The target was a minor capsid protein from Ligilactobacillus.

Target sequence: MDLTEMLATKINEMQNLPYPCVINYLSENEGLAIYPVVGSATEFADWAGNLTKNIKYEIQMRGTDPQLCINTMWRIASMLDSLEKLDSKNGSYIFQDLNIDNEPSLTDADTSGHFQYTLGFSVQIYQTKGMLNNG

Starting antibody Fv, with VH and VL each numbered sequentially: VH: EVQLQQSGPELVKPGASVKISCKASGYNFSIGSMHWVKQSHGKSLEWVGYTILYNGETGYNQKFKSKATLTLDNSSRTAYMELRSLTSEDSAVYYCVRTGVFEEGSYKIYWGQGTTLTVSS VL: DIKMTQSPSSMYASLGERVTITCKASQGIGKYLSWFQQKPGKSPKTLIYRASRLSDGVPSRFSGSGSGQDYSLTISSLEYEDMGIYYCLQYYSLPLTFGAGTKLELK

Here is the predicted structure of the unmutated complex.
Amino acid sequence: MDLTEMLATKINEMQNLPYPCVINYLSENEGLAIYPVVGSATEFADWAGNLTKNIKYEIQMRGTDPQLCINTMWRIASMLDSLEKLDSKNGSYIFQDLNIDNEPSLTDADTSGHFQYTLGFSVQIYQTKGMLNNG
Amino acid sequence: EVQLQQSGPELVKPGASVKISCKASGYNFSIGSMHWVKQSHGKSLEWVGYTILYNGETGYNQKFKSKATLTLDNSSRTAYMELRSLTSEDSAVYYCVRTGVFEEGSYKIYWGQGTTLTVSS
Amino acid sequence: DIKMTQSPSSMYASLGERVTITCKASQGIGKYLSWFQQKPGKSPKTLIYRASRLSDGVPSRFSGSGSGQDYSLTISSLEYEDMGIYYCLQYYSLPLTFGAGTKLELK
């Protein structure tokens, strides 16, 4: 299932992003990363036997300019909140909705002057039986 | 607010066909599946079949396979059930039911208001 | 086809009484069971999905339980607005099948 890759691609299409968004990796010094929240997924079968899933994500940004970090994170949050579609490239899911769960906030600061900001969101997807077999 | 709006009551003669509509309001029509349920007076509910809203794929209860045709029009956000070769046994209230919608951490099942079909000679 | 046997077919109960309605499936259905309420002249309203999960806006006096073939709906303390017909539905396998209904009336 390519949902995480499609989210990262969508973020990386944004203008004037100071760092590329990388999956599951945040540089010790400066960077931008997206993480699926392990064990957070919930799923429900519909009457046709297809699955509705809710999957939680975090985006983390680290840098030395806290104003740049918070402004970038709010731009990302606004873009994600406005998404109406996010097509899979390999037909493994149908995008349903996206909700911001936790607005951007400072979550860490180190003694070297690096600040870490985090935002959380959830994505709802629909998967047919055929999509699950291709997965 | 009404999530599913069905077409109005129908009075038809035996042997005719009827097409019942179910229009969805709200966001993304392609999410989930649309089901049709028959309720006869004095009888339990019977499942007719479904249409997957993303791709129009259908499945039918064998009892209704020669009776019903399920179709979809994405541009008008409307699902249809056509019933053919009508007899008095087809007189019932028909519901559309949308499933597979997940909103605000909760699984949603939306029922239409029902369409009364009367087949009279 | 999976047969859903619902009981009782009708019952009278007093306000504040604990009410239990049952559904038995002809085979195991993996908790893919829903409960609906229908009032006269109205469309059904979903109460419970996945055997035990309460739908939004449904009062906490409603609960569902069961596994395998045996399922129940409980109203912990009956209220006047709870009158109507209750149905179960299995959505484990096609065709979907419903119970025959339980009519609940005030004593």

Every structure here was computed, and every statement about binding is a prediction drawn from those structures, with nothing measured.

The first mutant, VH Tyr54His, was expected to be a stronger binder than the starting design. In CDR-H2, the tyrosine had rested against Ile94 and Met131 of the target, and the histidine kept the same partners. An imidazole is smaller and more polar than a phenol, but still offers a flat face to aliphatic side chains. The smaller ring may have fitted more comfortably, although the unchanged contacts did not explain the gain. This mutant became the incumbent, the best design so far, on which new mutations were made and against which they were judged.

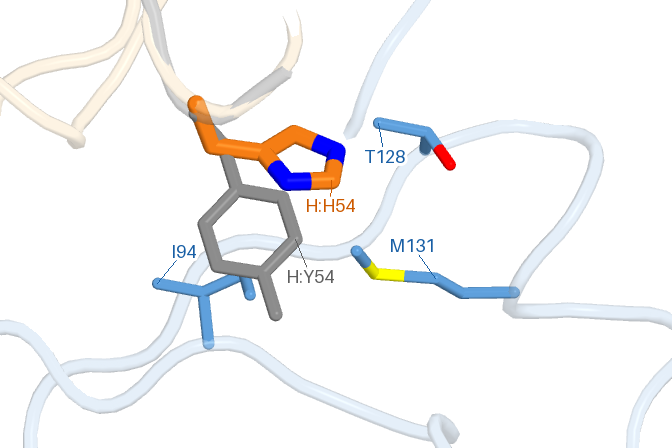
VH Tyr54His is shown with the old side chain in gray, the new one in orange, and target Ile94, Thr128 and Met131 in blue. These views use one predicted model apiece and draw its polar contacts as dashes; only those that persist from model to model count as bonds in the text.

The double mutant VH Val101Ala/VL Leu96Phe was expected to be a far weaker binder than the incumbent. VH Val101, in CDR-H3, had only grazed target Gln96, whereas VL Leu96, in CDR-L3, had been part of a pocket that both chains formed around target Trp47. The mutant could not be placed reliably on the target. A rigid phenyl ring may have crowded the tryptophan, or the alanine may have altered CDR-H3, but the two effects could not be separated.

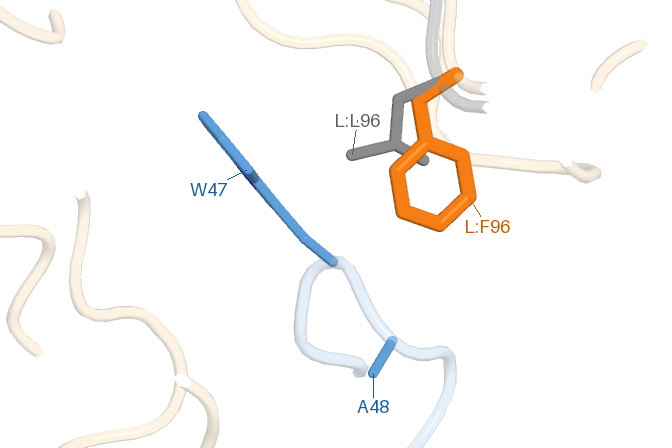
VL Leu96Phe is overlaid on the incumbent's pose beside target Trp47 and Ala48.

With VH Ser33Thr, in CDR-H1, the expectation was a weaker binder. The serine had made a hydrogen bond to target Asp46. Threonine kept it and added bonds to target Asn50 and Tyr126, while VH Ile52 settled against target Thr128. Elsewhere, however, VH Thr99 and VH Tyr107 lost their hydrogen bonds to the target backbone at Trp47 and Ala45, respectively. Accommodating the extra methyl group plausibly shifted the interface, so that the local gains came at the expense of more valuable bonds from CDR-H3. Serine was retained.

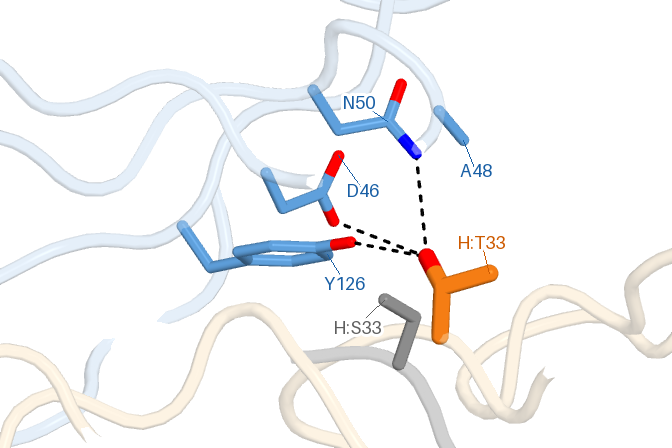
VH Ser33Thr is shown with target Asp46, Ala48, Asn50 and Tyr126.

At the neighboring position, VH Gly32Thr was expected to give a much weaker binder. The glycine had made only glancing contact with target Asp46 and Tyr126, and no dependable binding mode emerged with threonine in its place. Glycine fits into tight spaces and adopts backbone angles that are costly for a beta-branched residue. Either property could have made it important to CDR-H1 despite its slight contact with the target.

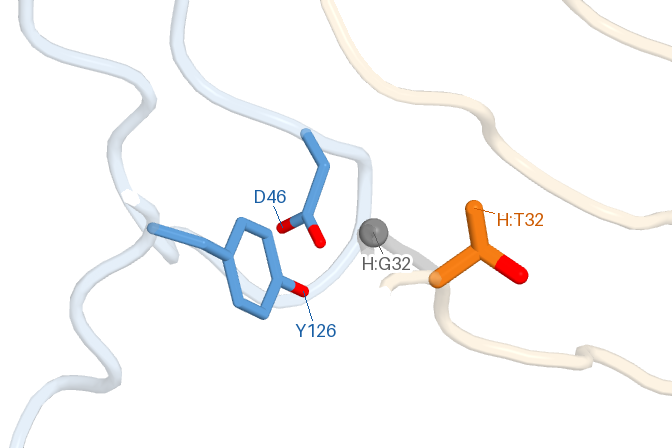
VH Gly32Thr appears next to target Asp46 and Tyr126.

VL Arg50Lys, in CDR-L2, was expected to be neither a stronger nor a weaker binder. Neither side chain engaged the target consistently, and the exchange preserved the positive charge, which probably accounted for its mildness. A hydrogen bond appeared elsewhere, between VH Asn28 and the backbone of target Phe95, but brought no evident advantage. The incumbent kept its arginine.

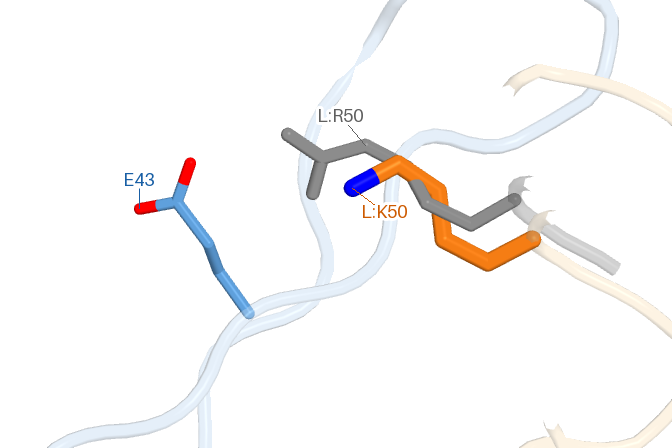
VL Arg50Lys is drawn with target Glu43.

A far weaker binder was expected from VH Ser33Pro/VL Arg53Lys. In the incumbent, VH Ser33 had bonded to target Asp46, and VL Arg53 of CDR-L2 had lain against target Phe44. The mutant's position on the target was too uncertain for new contacts to be assigned. Proline has no hydrogen bond donor to offer a carboxylate and also restricts the backbone, while lysine lacks the flat guanidinium group with which arginine can cover an aromatic ring. Either mutation could have contributed.

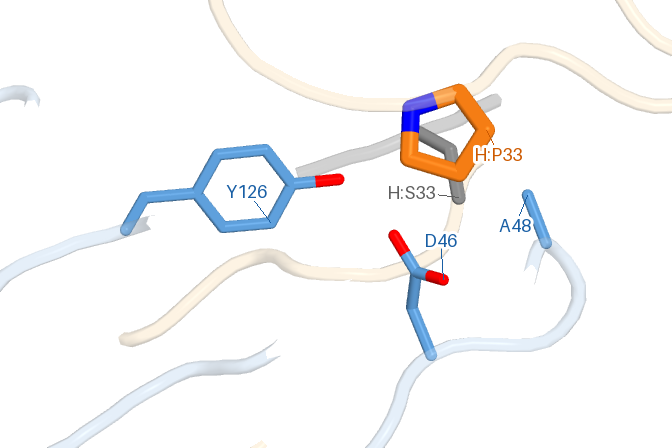
VH Ser33Pro is shown among target Asp46, Ala48 and Tyr126.

The mutant VH Gly32Ser/Phe102Thr was expected to be a much weaker binder. VH Gly32 had just brushed target Asp46 and Tyr126. VH Phe102, in CDR-H3, had set its ring against target Thr52 and Gln124 while its backbone bonded to target Gln96. No convincing complex was obtained after the two mutations. A short, polar threonine may have been unable to cover the surface that phenylalanine had, but the mutant also gave up the glycine that had already proved sensitive, so neither change could be singled out.

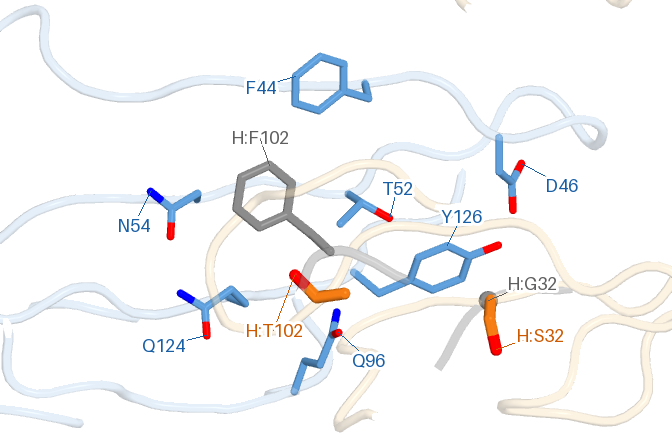
VH Gly32Ser/Phe102Thr is overlaid on the incumbent's pose with target Phe44, Asp46, Thr52, Asn54, Gln96, Gln124 and Tyr126.

VH Ile31Asn, in CDR-H1, was expected to make the Fv a weaker binder. Isoleucine had touched both Ile94 and Gln96 of the target, whereas asparagine touched only Gln96 and formed no hydrogen bond in return. The losses extended further: VH His54 parted from target Met131, VL Arg53 parted from target Phe44, and the backbone of VH Phe102 lost its bond to target Gln96. The amide seemed to have unsettled the fit without finding a polar partner, and it was not carried forward.

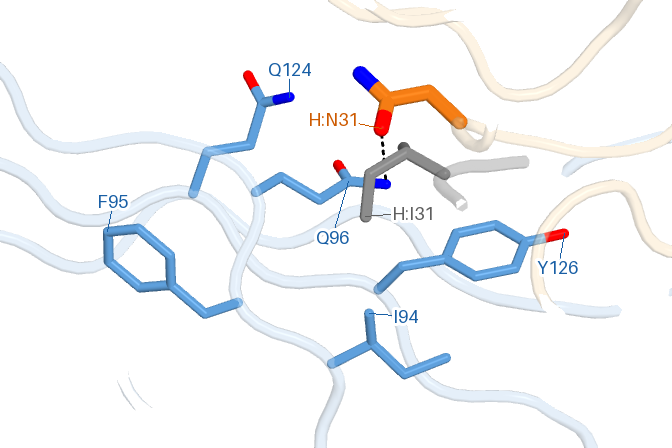
VH Ile31Asn is shown with target Ile94, Phe95, Gln96, Gln124 and Tyr126.

Combining VH Ser33Ile/VL Leu94Val gave what was expected to be a far weaker binder. The serine had bonded to target Asp46, and VL Leu94, in CDR-L3, had scarcely reached target Trp47. The mutant had no well-defined place on the target. Isoleucine would put a bulky hydrocarbon where a hydroxyl had met a carboxylate, a poor chemical match. Together with the threonine and proline mutants, this suggested that VH position 33 favored a small donor, although only threonine had been tested alone.

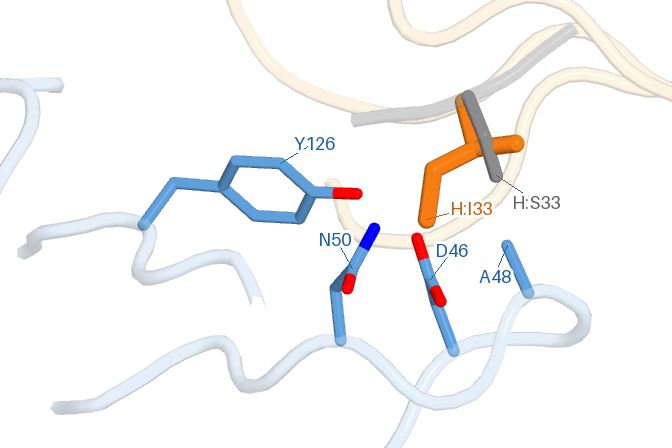
VH Ser33Ile is overlaid on the incumbent's pose near target Asp46, Ala48, Asn50 and Tyr126.

For VH Gly100Asp, in CDR-H3, a much weaker binder was expected. The glycine had come close enough to the target to form a hydrogen bond from its own backbone to Thr52, and the aspartate mutant yielded no trustworthy arrangement of the complex. A side chain here may have blocked that close approach or changed the turn of the loop. A carboxylate could also have been repelled by the nearby target Asp46.

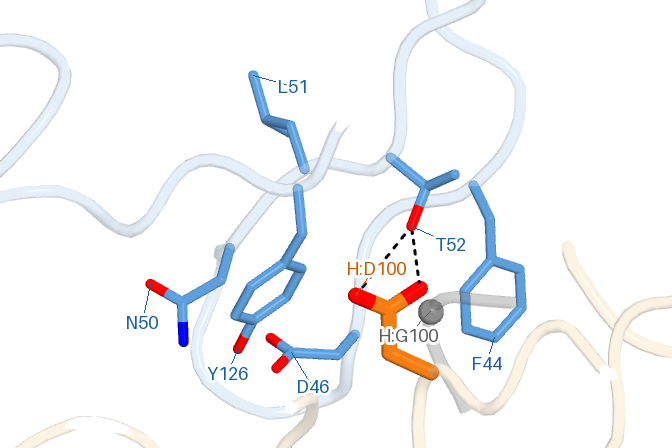
VH Gly100Asp is drawn with target Phe44, Asp46, Asn50, Leu51, Thr52 and Tyr126.

VH Gly32Lys/VL Arg50Lys was expected to be a far weaker binder than the incumbent. The glycine had lain at the fringe of target Asp46 and Tyr126, the arginine had lacked a lasting partner, and the mutant's binding mode was unresolved. Because VL Arg50Lys alone had made little difference on the same incumbent, the lysine at VH position 32 was the likely cause. Threonine, serine and lysine there had all accompanied large setbacks, which pointed to a need for glycine's small size or backbone freedom.

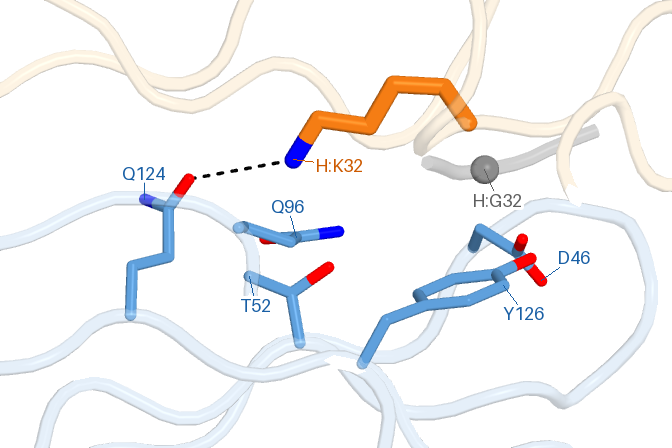
VH Gly32Lys appears with target Asp46, Thr52, Gln96, Gln124 and Tyr126.

The pair VH Ile52Pro/Tyr107Met was expected to produce a much weaker binder. VH Ile52, in CDR-H2, had made marginal contact with target Ala48, Asn50 and Thr128. VH Tyr107, in CDR-H3, had leaned on target Phe44 and Asp46 and bonded to the backbone of target Ala45. The mutant could not be positioned with any certainty. Proline might have distorted CDR-H2, and methionine lacked the tyrosine's ring and hydroxyl, but their separate shares remained unknown.

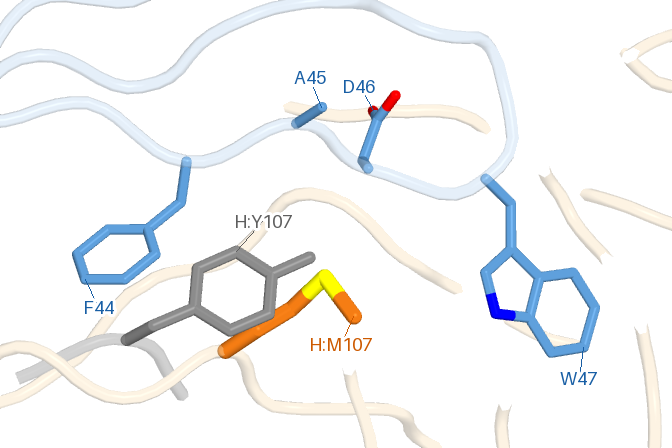
VH Tyr107Met is shown beside target Phe44, Ala45, Asp46 and Trp47.

The mutant VH Phe102Met/VL Leu94His was expected to be a stronger binder. Methionine kept the phenylalanine's contacts with target Thr52 and Gln124 and the backbone bond to target Gln96, and it also reached target Phe44. Where VL Leu94 had hardly met target Trp47, histidine bonded to that residue's backbone and rested against target Ala48. VH Tyr107 also gained contact with target Thr52. A flexible, nonpolar methionine can mold itself to the face of a sheet, and histidine can satisfy an exposed backbone group in a loop, so either or both may have helped. Both mutations joined VH Tyr54His in the new incumbent.

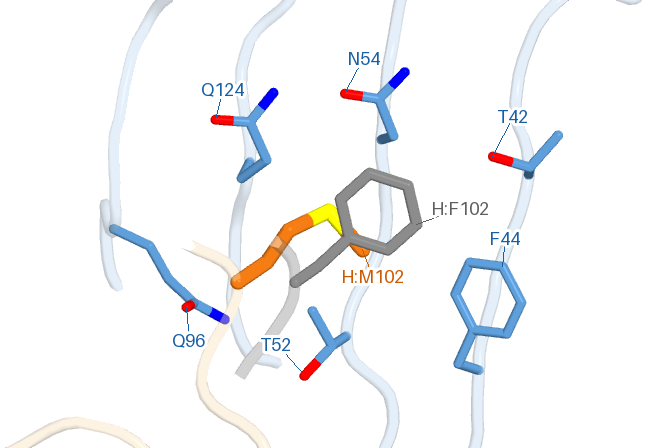
VH Phe102Met is shown with target Thr42, Phe44, Thr52, Asn54, Gln96 and Gln124.

VH Tyr107Leu was expected to be about as strong a binder as this incumbent. The tyrosine had lain against target Phe44 and Thr52, whereas leucine only skimmed Thr52. The contacts did not explain why so little changed, but the ring appeared dispensable in this setting. That cast some suspicion on the proline in the earlier VH Ile52Pro/Tyr107Met mutant, although both the replacement and the incumbent had differed. Tyrosine stayed.

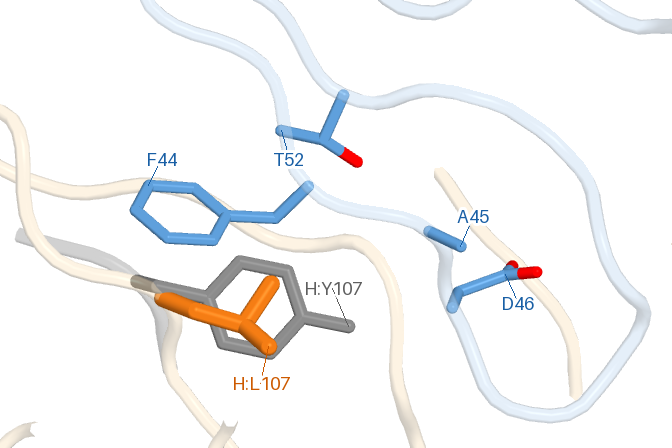
VH Tyr107Leu is drawn with target Phe44, Ala45, Asp46 and Thr52.

With VH Ile31Ser, a stronger binder was expected. Serine gave up the isoleucine's contact with target Ile94, but stayed against target Gln96 and formed a hydrogen bond to it. VH His54 also gained contact with target Tyr126. Asparagine, tried on an earlier incumbent, had likewise lost Ile94, so neither that loss nor polarity alone accounted for the opposite outcomes. More probably, the short hydroxyl side chain had the geometry to bond to Gln96 and the larger amide did not. This mutant became the incumbent.

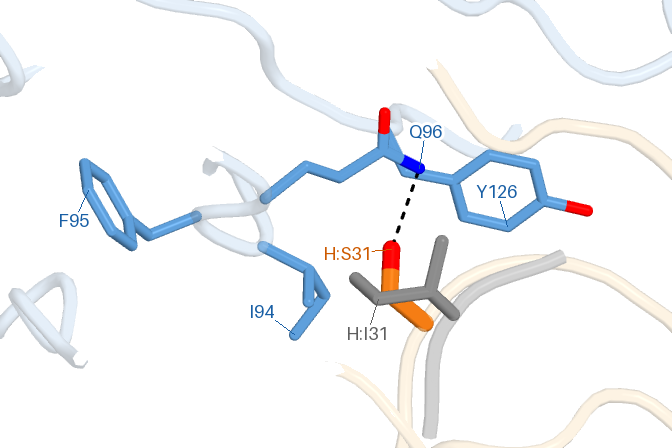
VH Ile31Ser is shown with target Ile94, Phe95, Gln96 and Tyr126.

The best design overall carried VH Ile31Ser/Tyr54His/Phe102Met and VL Leu94His. It was expected to be a far stronger binder than the starting Fv, and its interface was predicted with confidence.

Final sequence: VH: EVQLQQSGPELVKPGASVKISCKASGYNFSSGSMHWVKQSHGKSLEWVGYTILHNGETGYNQKFKSKATLTLDNSSRTAYMELRSLTSEDSAVYYCVRTGVMEEGSYKIYWGQGTTLTVSS VL: DIKMTQSPSSMYASLGERVTITCKASQGIGKYLSWFQQKPGKSPKTLIYRASRLSDGVPSRFSGSGSGQDYSLTISSLEYEDMGIYYCLQYYSHPLTFGAGTKLELK

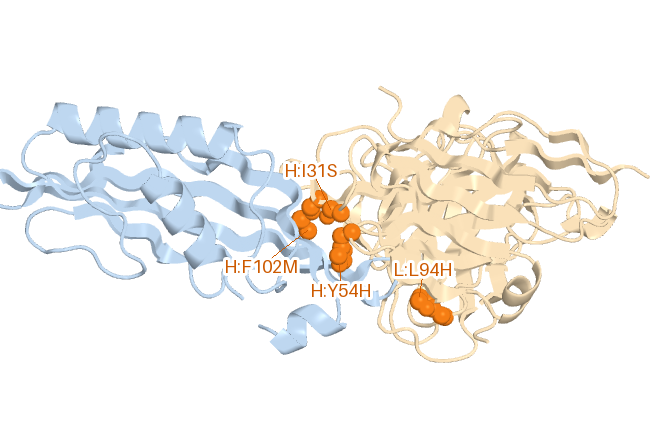
The final complex is shown with the target in pale blue, the Fv in pale orange, and the side chains that differ from the start as orange spheres.

Taken together, the predictions favored a binder that enclosed target Trp47 between its two chains. VH His35, Val97, Thr99 and Trp111 and VL Leu89, Tyr91 and Leu96 supplied a largely aromatic and aliphatic lining, while VH Thr99 and VL His94 bonded to the tryptophan's backbone. Target Phe44 was covered by VH Met102 and Tyr107 and by VL Tyr49 and Arg53. A long, flexible, nonpolar side chain at VH 102 and a polar ring at VL 94 were favored as a pair, whereas VH 107 accepted leucine as well as tyrosine.

Around this core, the predictions favored compact side chains: serine at VH 33 for target Asp46, serine at VH 31 for target Gln96, and histidine at VH 54 against target Ile94, Tyr126 and Met131. In the final model, the CDR-H3 backbone also bonded to target Gln96, Asp97 and Asn99, which argued for preserving the shape of that loop. The predictions went against replacing the glycines at VH 32 and 100, enlarging VH 33, and placing asparagine at VH 31. On the less certain evidence of double mutants, they also discouraged prolines at VH 33 and 52 and extra bulk at VL 96, in the pocket for target Trp47.